User: The target is an NADP oxidoreductase coenzyme F420-dependent family protein from Alphaproteobacteria.

Target sequence: MRVGIIGATGWLGSALGKQLLDHGLVAPENMVLLNRSGPRSEYHGYHGAIWAHDANDLVAQVDIVVLSVRPYDWPSLNLQADGKMVLSFMAGALLR

Starting minibinder: SSDSPVIEITIDLAGRREVLRITPPSTPEARELLRRIFELLPGTAPPRDSNGRRYRFDERNRWVPQ

The predicted pose of the binder on its target:
């Protein structure tokens, strides 16, 4: 069972991703990560996470989709997550 | 109601209160992971739908009305 995080390096996605890894709830090889800037060599000091290249690629690999970006921040994100559990942050905006 | 409602919960994440919207889970395994995540991340309010009805996990990890 795999968990995907869209916006994995944003404030909220990063914080949730860290909690999942540090508490051993999801192994790194069961995390599928997406950000706008592309893959990283590690994630919170862990190796072996999978970096997706677009949202639909991520959704195809996971059972749970964490959506931690606002539509304002990623307008071209055309997410179709039929049959997947979606966790989306409603007030995940950082800025003041 | 058992597998259709969008549930809203409030959690404390990275020192901030955040609201998560959760679409119904598709598998028992996904539901179980969700339960464990919420046990580890403290919530400040019970789960609710958009009409304010309170929800809980049942023994099969389904969202059910209180």
């Amino acid at each position: 069972m795999r968990v995907g995080i869209i916006g994995a390096t944003g404030w909220l996605g990063s914080a949730l991703g860290k909690q999942l890894l540090d508490h051993g709830l999801v192994a790194p090889e069961n995390m599928v990560l997406l950000n706008r800037s592309g893959p990283r060599s590690e994630y919170h000091g862990y190796h072996g996470a999978i970096w997706a290249h677009d949202a639909n690629d991520l959704v195809a690999q996971v059972d749970i989709v964490v959506l931690s970006v606002r539509p304002y921040d990623w307008p071209s994100l055309n997410l179709q997550a039929d049959g997947k559990m979606v966790l989306s942050f409603m007030a995940g905006a950082l800025l003041r | 109601s058992s597998d259709s409602p969008v549930i809203e919960i409030t959690i404390d994440l990275a020192g901030r209160r955040e609201v998560l919207r959760i679409t119904p889970p598709s598998t028992p395994e996904a539901r179980e992971l969700l339960r464990r995540i919420f046990e580890l991340l403290p919530g400040t309010a019970p789960p609710r739908d958009s009409n304010g009805r309170r929800y809980r996990f049942d023994e099969r990890n389904r969202w059910v009305p209180q």

All structures and binding effects discussed here are predictions, not measurements. What does L20S+A30Y do to the binder?

Reply: The modelled interface deteriorates sharply. Binder Leu20, in the second strand, rests against target Phe89, and Ala30, in the helix, against target Ile64. Serine may offer too little nonpolar surface, or tyrosine too much bulk, but the variant has no reliable pose to show which. The starting design remains the current lead.

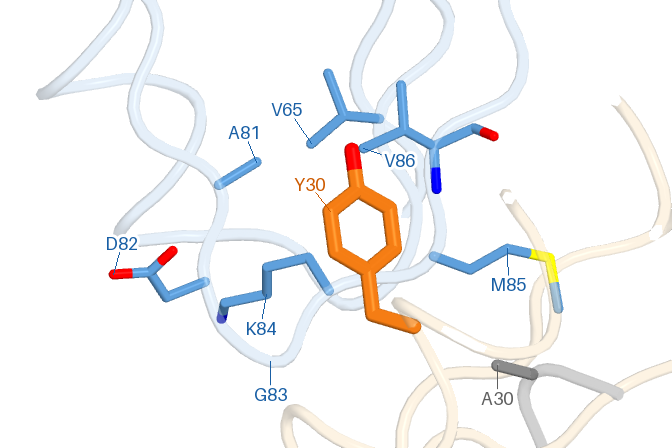
A30Y overlaid on the earlier pose near target Gly83, Lys84 and Met85, with the old side chain gray, the new one orange and target residues blue. In every panel, a dashed line is a polar contact in that particular model; the description keeps to bonds found in a majority of the models.

User: What about R36F?

Reply: It is strongly disfavored by the calculation. The binder's helical Arg36 lies against target Leu25. Phenylalanine leaves the placement uncertain, perhaps because a rigid ring cannot replace a flexible chain with a water-friendly tip.

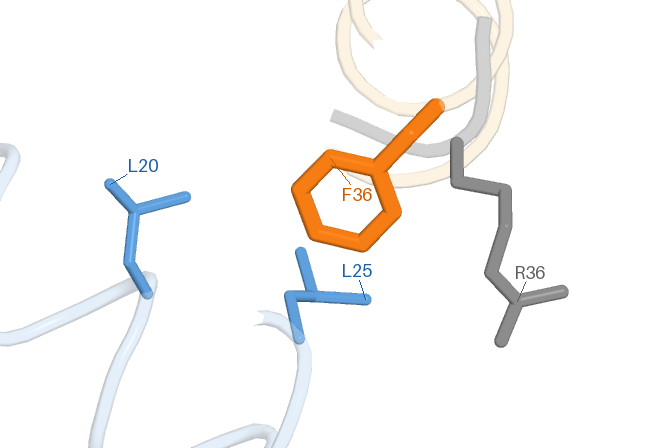
R36F overlaid on the earlier pose beside target Leu20 and Leu25.

User: And S26E?

Reply: It is predicted to be neutral, so the lead stays. Ser26, in a binder loop, hydrogen-bonds to the backbone of target Gly83, while glutamate only grazes target Met85. That bond seems dispensable.

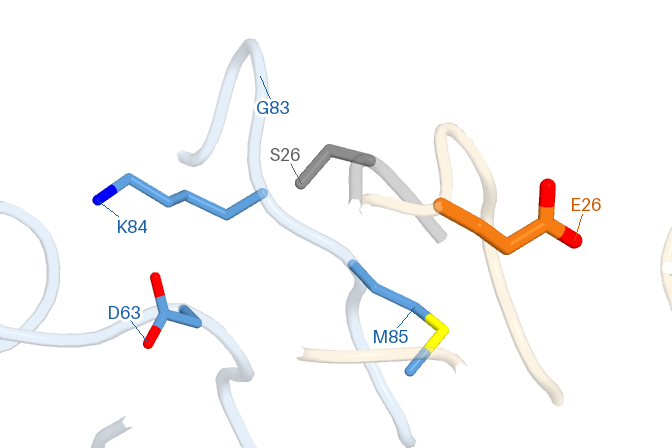
S26E near target Gly83, Lys84 and Met85.

User: How does R21V fare?

Reply: The predicted effect is negative. Binder Arg21 pairs its backbone with target Ser88 and leans on target Met90. Valine could make the same backbone bond, so its shorter reach may be responsible, though its pose is too uncertain to say.

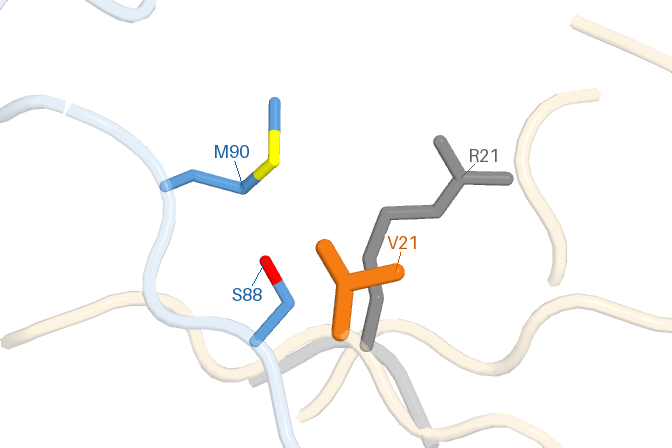
R21V beside target Ser88 and Met90.

User: What happens with E18Y?

Reply: This variant is a poorer predicted binder. Like the glutamate in this binder strand, tyrosine touches target Leu12 and Phe89, and it adds Trp11. However, binder Glu8, Ile22 and Ala30 lose their respective contacts with target Met90, Met85 and Ile64. The ring may gain locally at the expense of the wider fit.

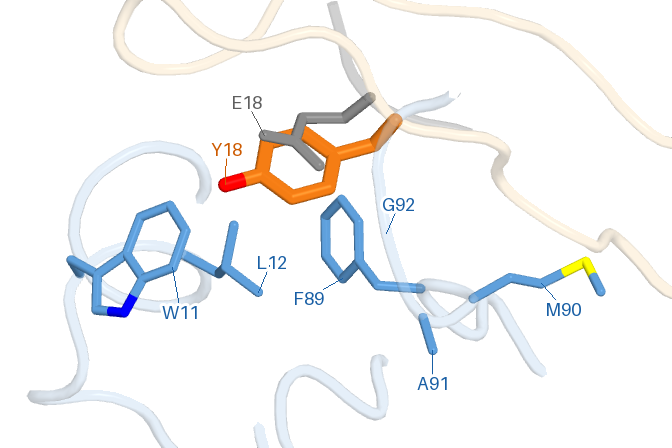
E18Y among target Trp11, Leu12 and Phe89.

User: And E8D+L20H+I37Q?

Reply: The calculation heavily disfavors it and finds no dependable pose. In the lead, binder Glu8 touches target Met90, binder Leu20 meets target Phe89, and binder Ile37 meets target Leu20. Shortening the first and making the others polar probably weakens hydrophobic packing, but their effects cannot be separated.

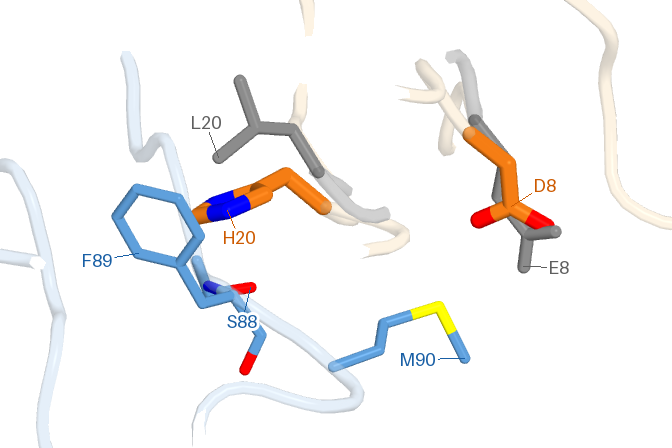
L20H and E8D overlaid on the earlier pose near target Ser88, Phe89 and Met90.

User: What does V6T+W63L do?

Reply: The modelled interface improves, and this becomes the current lead. Neither binder position, one in a loop and one in the fourth strand, steadily touches the target before or after. Binder Leu34 even loses its contact with target Leu87, so the contacts do not explain the gain.

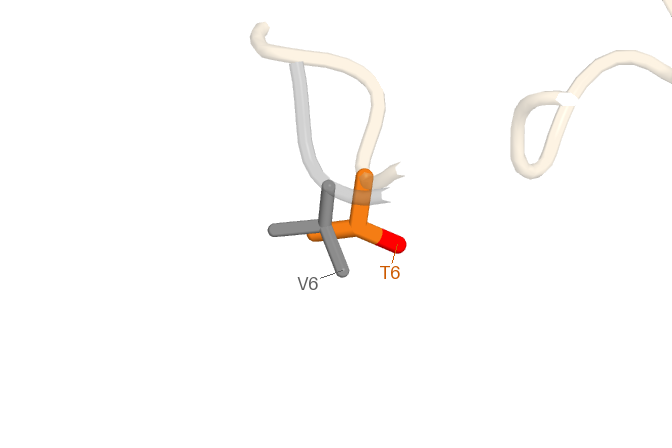
V6T, with no target residue close enough to draw.

User: What about T6R+Y55W?

Reply: The pair is predicted to be deleterious and is not kept. Binder position 6 and third-strand position 55 both remain without steady target contacts, leaving the cause unclear.

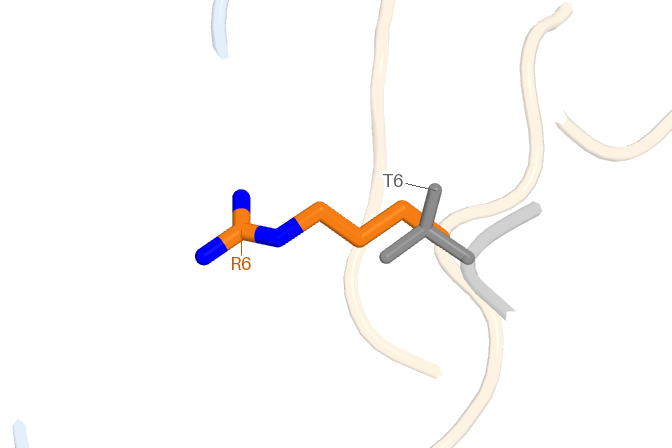
T6R, with no target residue near enough to show.

User: And L13W+I22G+T23W?

Reply: The predicted effect is strongly negative, with no trustworthy pose. Binder Leu13 nestles against target Ala15, Leu16 and Phe89, binder Ile22 covers target Leu87, and binder Thr23 hydrogen-bonds to the backbone of target Lys84 and Val86. The tryptophans could crowd these sites, while glycine removes packing and may loosen the strand.

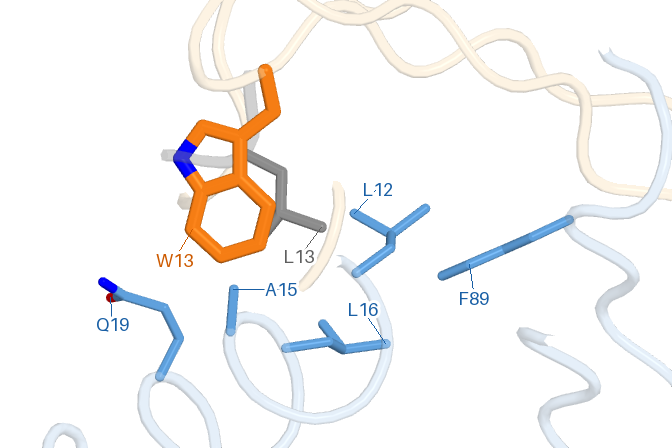
L13W near target Ala15, Leu16 and Phe89.

User: How does I22V fare?

Reply: It is favored by the calculation and joins the lead. Binder Val22 keeps isoleucine's contact with target Leu87 and adds Met85. Binder Leu34 regains target Leu87, and binder Thr23 trades a hydrogen bond to target Val86 for packing against it. A smaller, strand-friendly side chain may let the surfaces settle together.

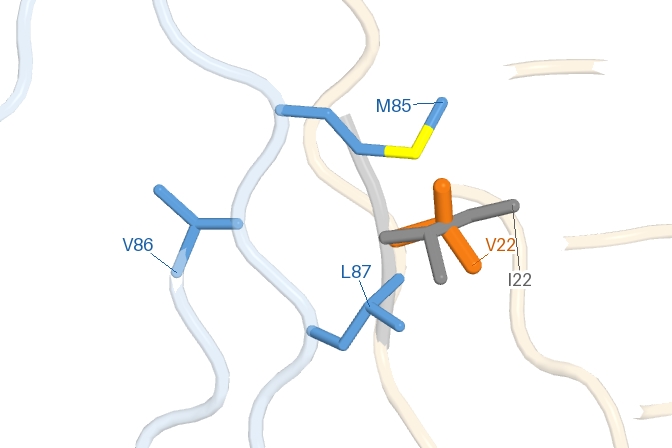
I22V beside target Met85, Val86 and Leu87.

User: What about E8R+E18L+P24D?

Reply: This is a much poorer predicted binder. Binder positions 8 and 18 keep their packing partners, but Asp24 loses proline's faint touch on target Met85. Binder Leu20 leaves target Leu87, and Thr23 reverses its trade. The altered charges or a looser loop could be responsible.

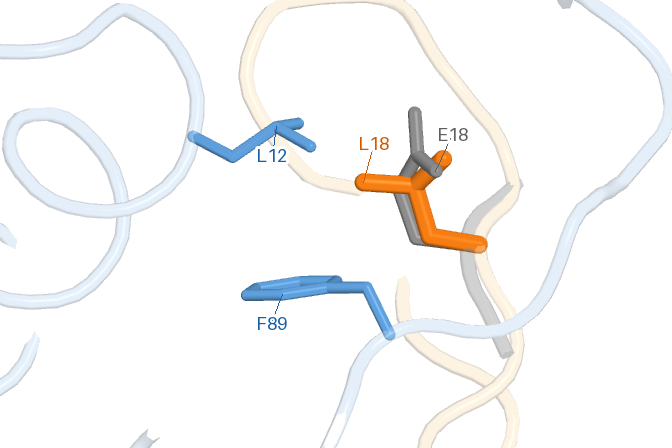
E18L beside target Leu12 and Phe89.

User: And E32A+F38M+Y55W?

Reply: The predicted effect is positive, and all three enter the lead. None steadily contacts the target before or after, although binder Leu40 gains target Gln19 and binder Thr23 stops packing against target Val86. The helix substitutions at 32 and 38 might act indirectly. Y55W also appeared in a disfavored variant, and no substitution can be credited alone.

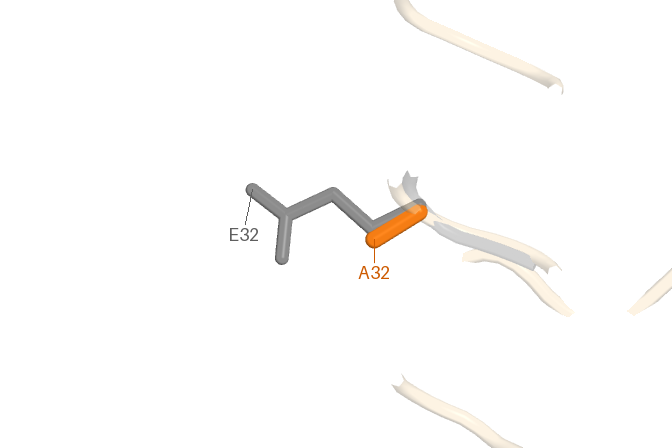
E32A, with no target residue within drawing range.

User: What happens with E18I+R36H+L40E?

Reply: The modelled interface deteriorates greatly. In the current lead, binder Glu18 forms a salt bridge with target Arg96, which isoleucine gives up while adding a contact with Leu95. Binder His36 still touches target Leu25, as does Glu40, but the latter loses leucine's contacts with target Gln19 and His23. Both the missing charge pair and the reduced packing may contribute.

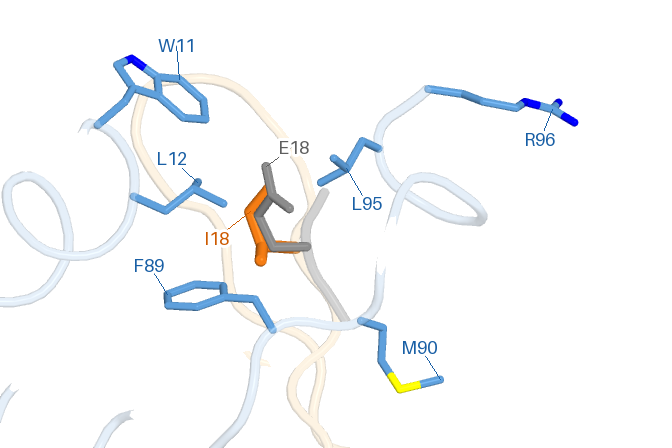
E18I near target Leu12, Phe89, Leu95 and Arg96.

User: And L20Y+T23Q?

Reply: The calculation disfavors it. The binder shifts, and Tyr20 leaves target Leu87, keeps Phe89 and reaches Trp11, Leu12, Met90 and Ala91. Binder Gln23 loses threonine's backbone pairing with target Val86 and only brushes Ser88, while binder Leu13 leaves target Leu16 and Phe89. The new contacts apparently cannot make up for the displaced strand.

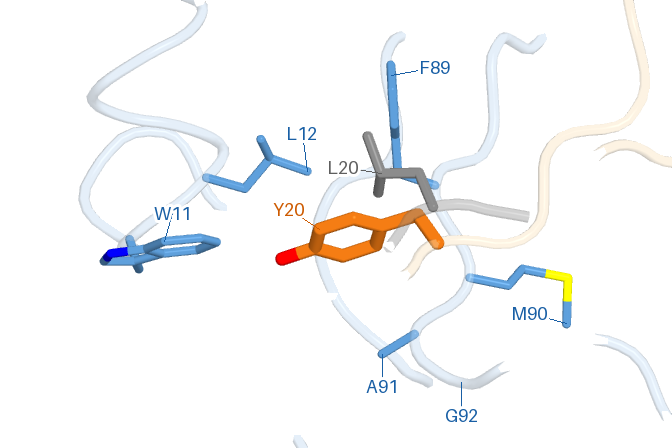
L20Y near target Trp11, Leu12 and Phe89, with the old binder overlaid on the new pose.

User: What about S26D+L34Y+I37M?

Reply: It is predicted to be highly deleterious, and no pose is convincing. In the lead, binder Ser26, Leu34 and Ile37 touch target Met85, Leu87 and Leu20, respectively. Since an acidic residue was tolerated at 26 earlier, poor fit of the helix substitutions seems likelier, though unproven.

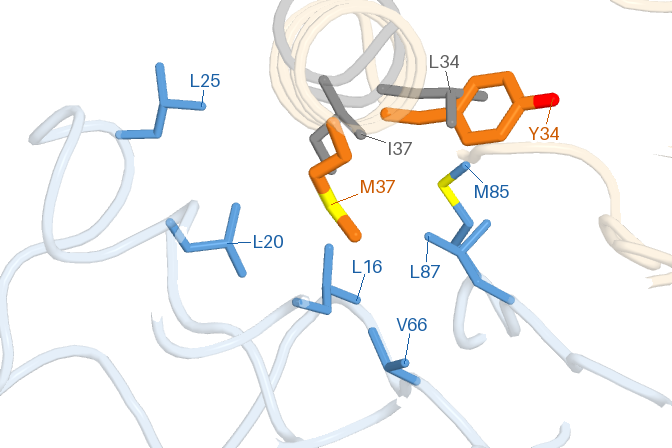
I37M and L34Y near target Leu16, Leu20, Met85 and Leu87.

User: How does A30K fare?

Reply: It gives a better predicted binder and is carried forward. Binder Lys30 retains alanine's contacts with target Ile64 and Met85, reaches Asp63 and hydrogen-bonds to the Gly83 backbone. Binder Thr23 gains bonds to the backbone of target Lys84 and Val86, while binder Pro25 loses its backbone bond to target Met85. Lysine probably suits this spot because its stem covers nonpolar residues while its amine reaches polar ones.

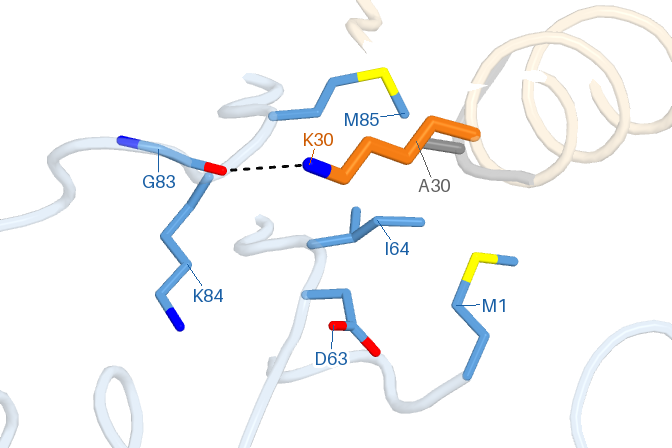
A30K among target Asp63, Ile64, Gly83 and Met85.

User: And L40Y?

Reply: The predicted effect is neutral, so leucine stays. Either side chain at this binder helix position lies against target His23 and Leu25, suggesting room for a ring but no advantage.

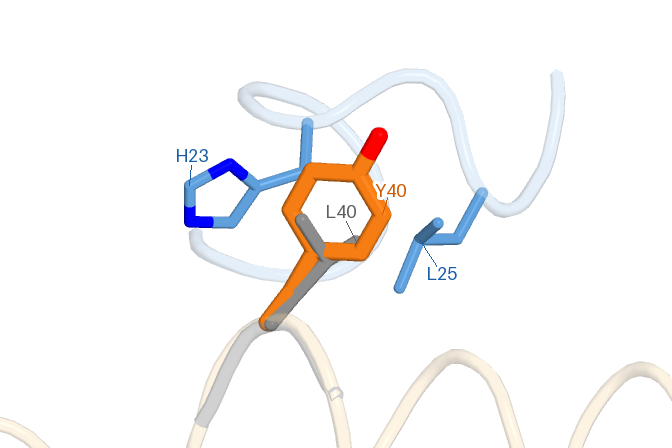
L40Y beside target His23 and Leu25.

User: Which design is best overall, and what does this target want?

Reply: The best carries V6T+I22V+A30K+E32A+F38M+Y55W+W63L. It is a far better predicted binder than the start, with a confidently modelled interface.

Final sequence: SSDSPTIEITIDLAGRREVLRVTPPSTPEKRALLRRIMELLPGTAPPRDSNGRRWRFDERNRLVPQ

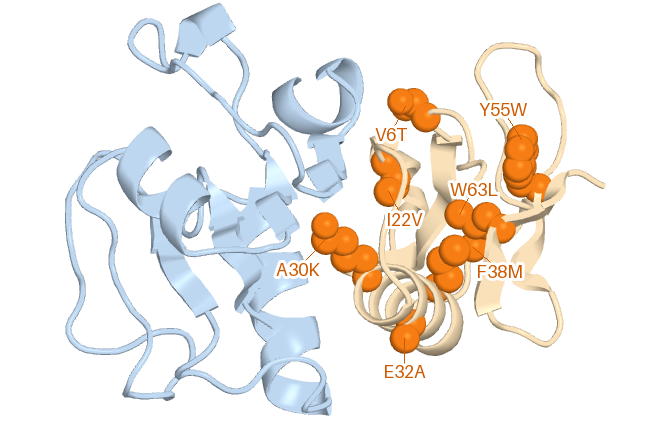
The final complex, with the target pale blue, the binder pale orange and substituted side chains as orange spheres.

The predictions favor a binder strand whose backbone pairs, at Val19, Arg21 and Thr23, with target Met90, Ser88 and Val86. Aliphatic side chains at binder positions 13, 20, 22, 34 and 37 suit the hydrophobic surface around target Leu16, Leu20, Met85, Leu87 and Phe89, with valine preferred to isoleucine at 22.

Around that core, they favor binder Lys30 reaching target Gly83, binder Glu18 near target Arg96, and keeping the arginines at binder positions 21 and 36. Binder position 40 accepts leucine or tyrosine against target His23 and Leu25.

They argue against tyrosine at binder position 18, valine at 21 and phenylalanine at 36. Polar residues, glycine or large rings in the hydrophobic core also look best avoided, although that evidence comes only from combined substitutions.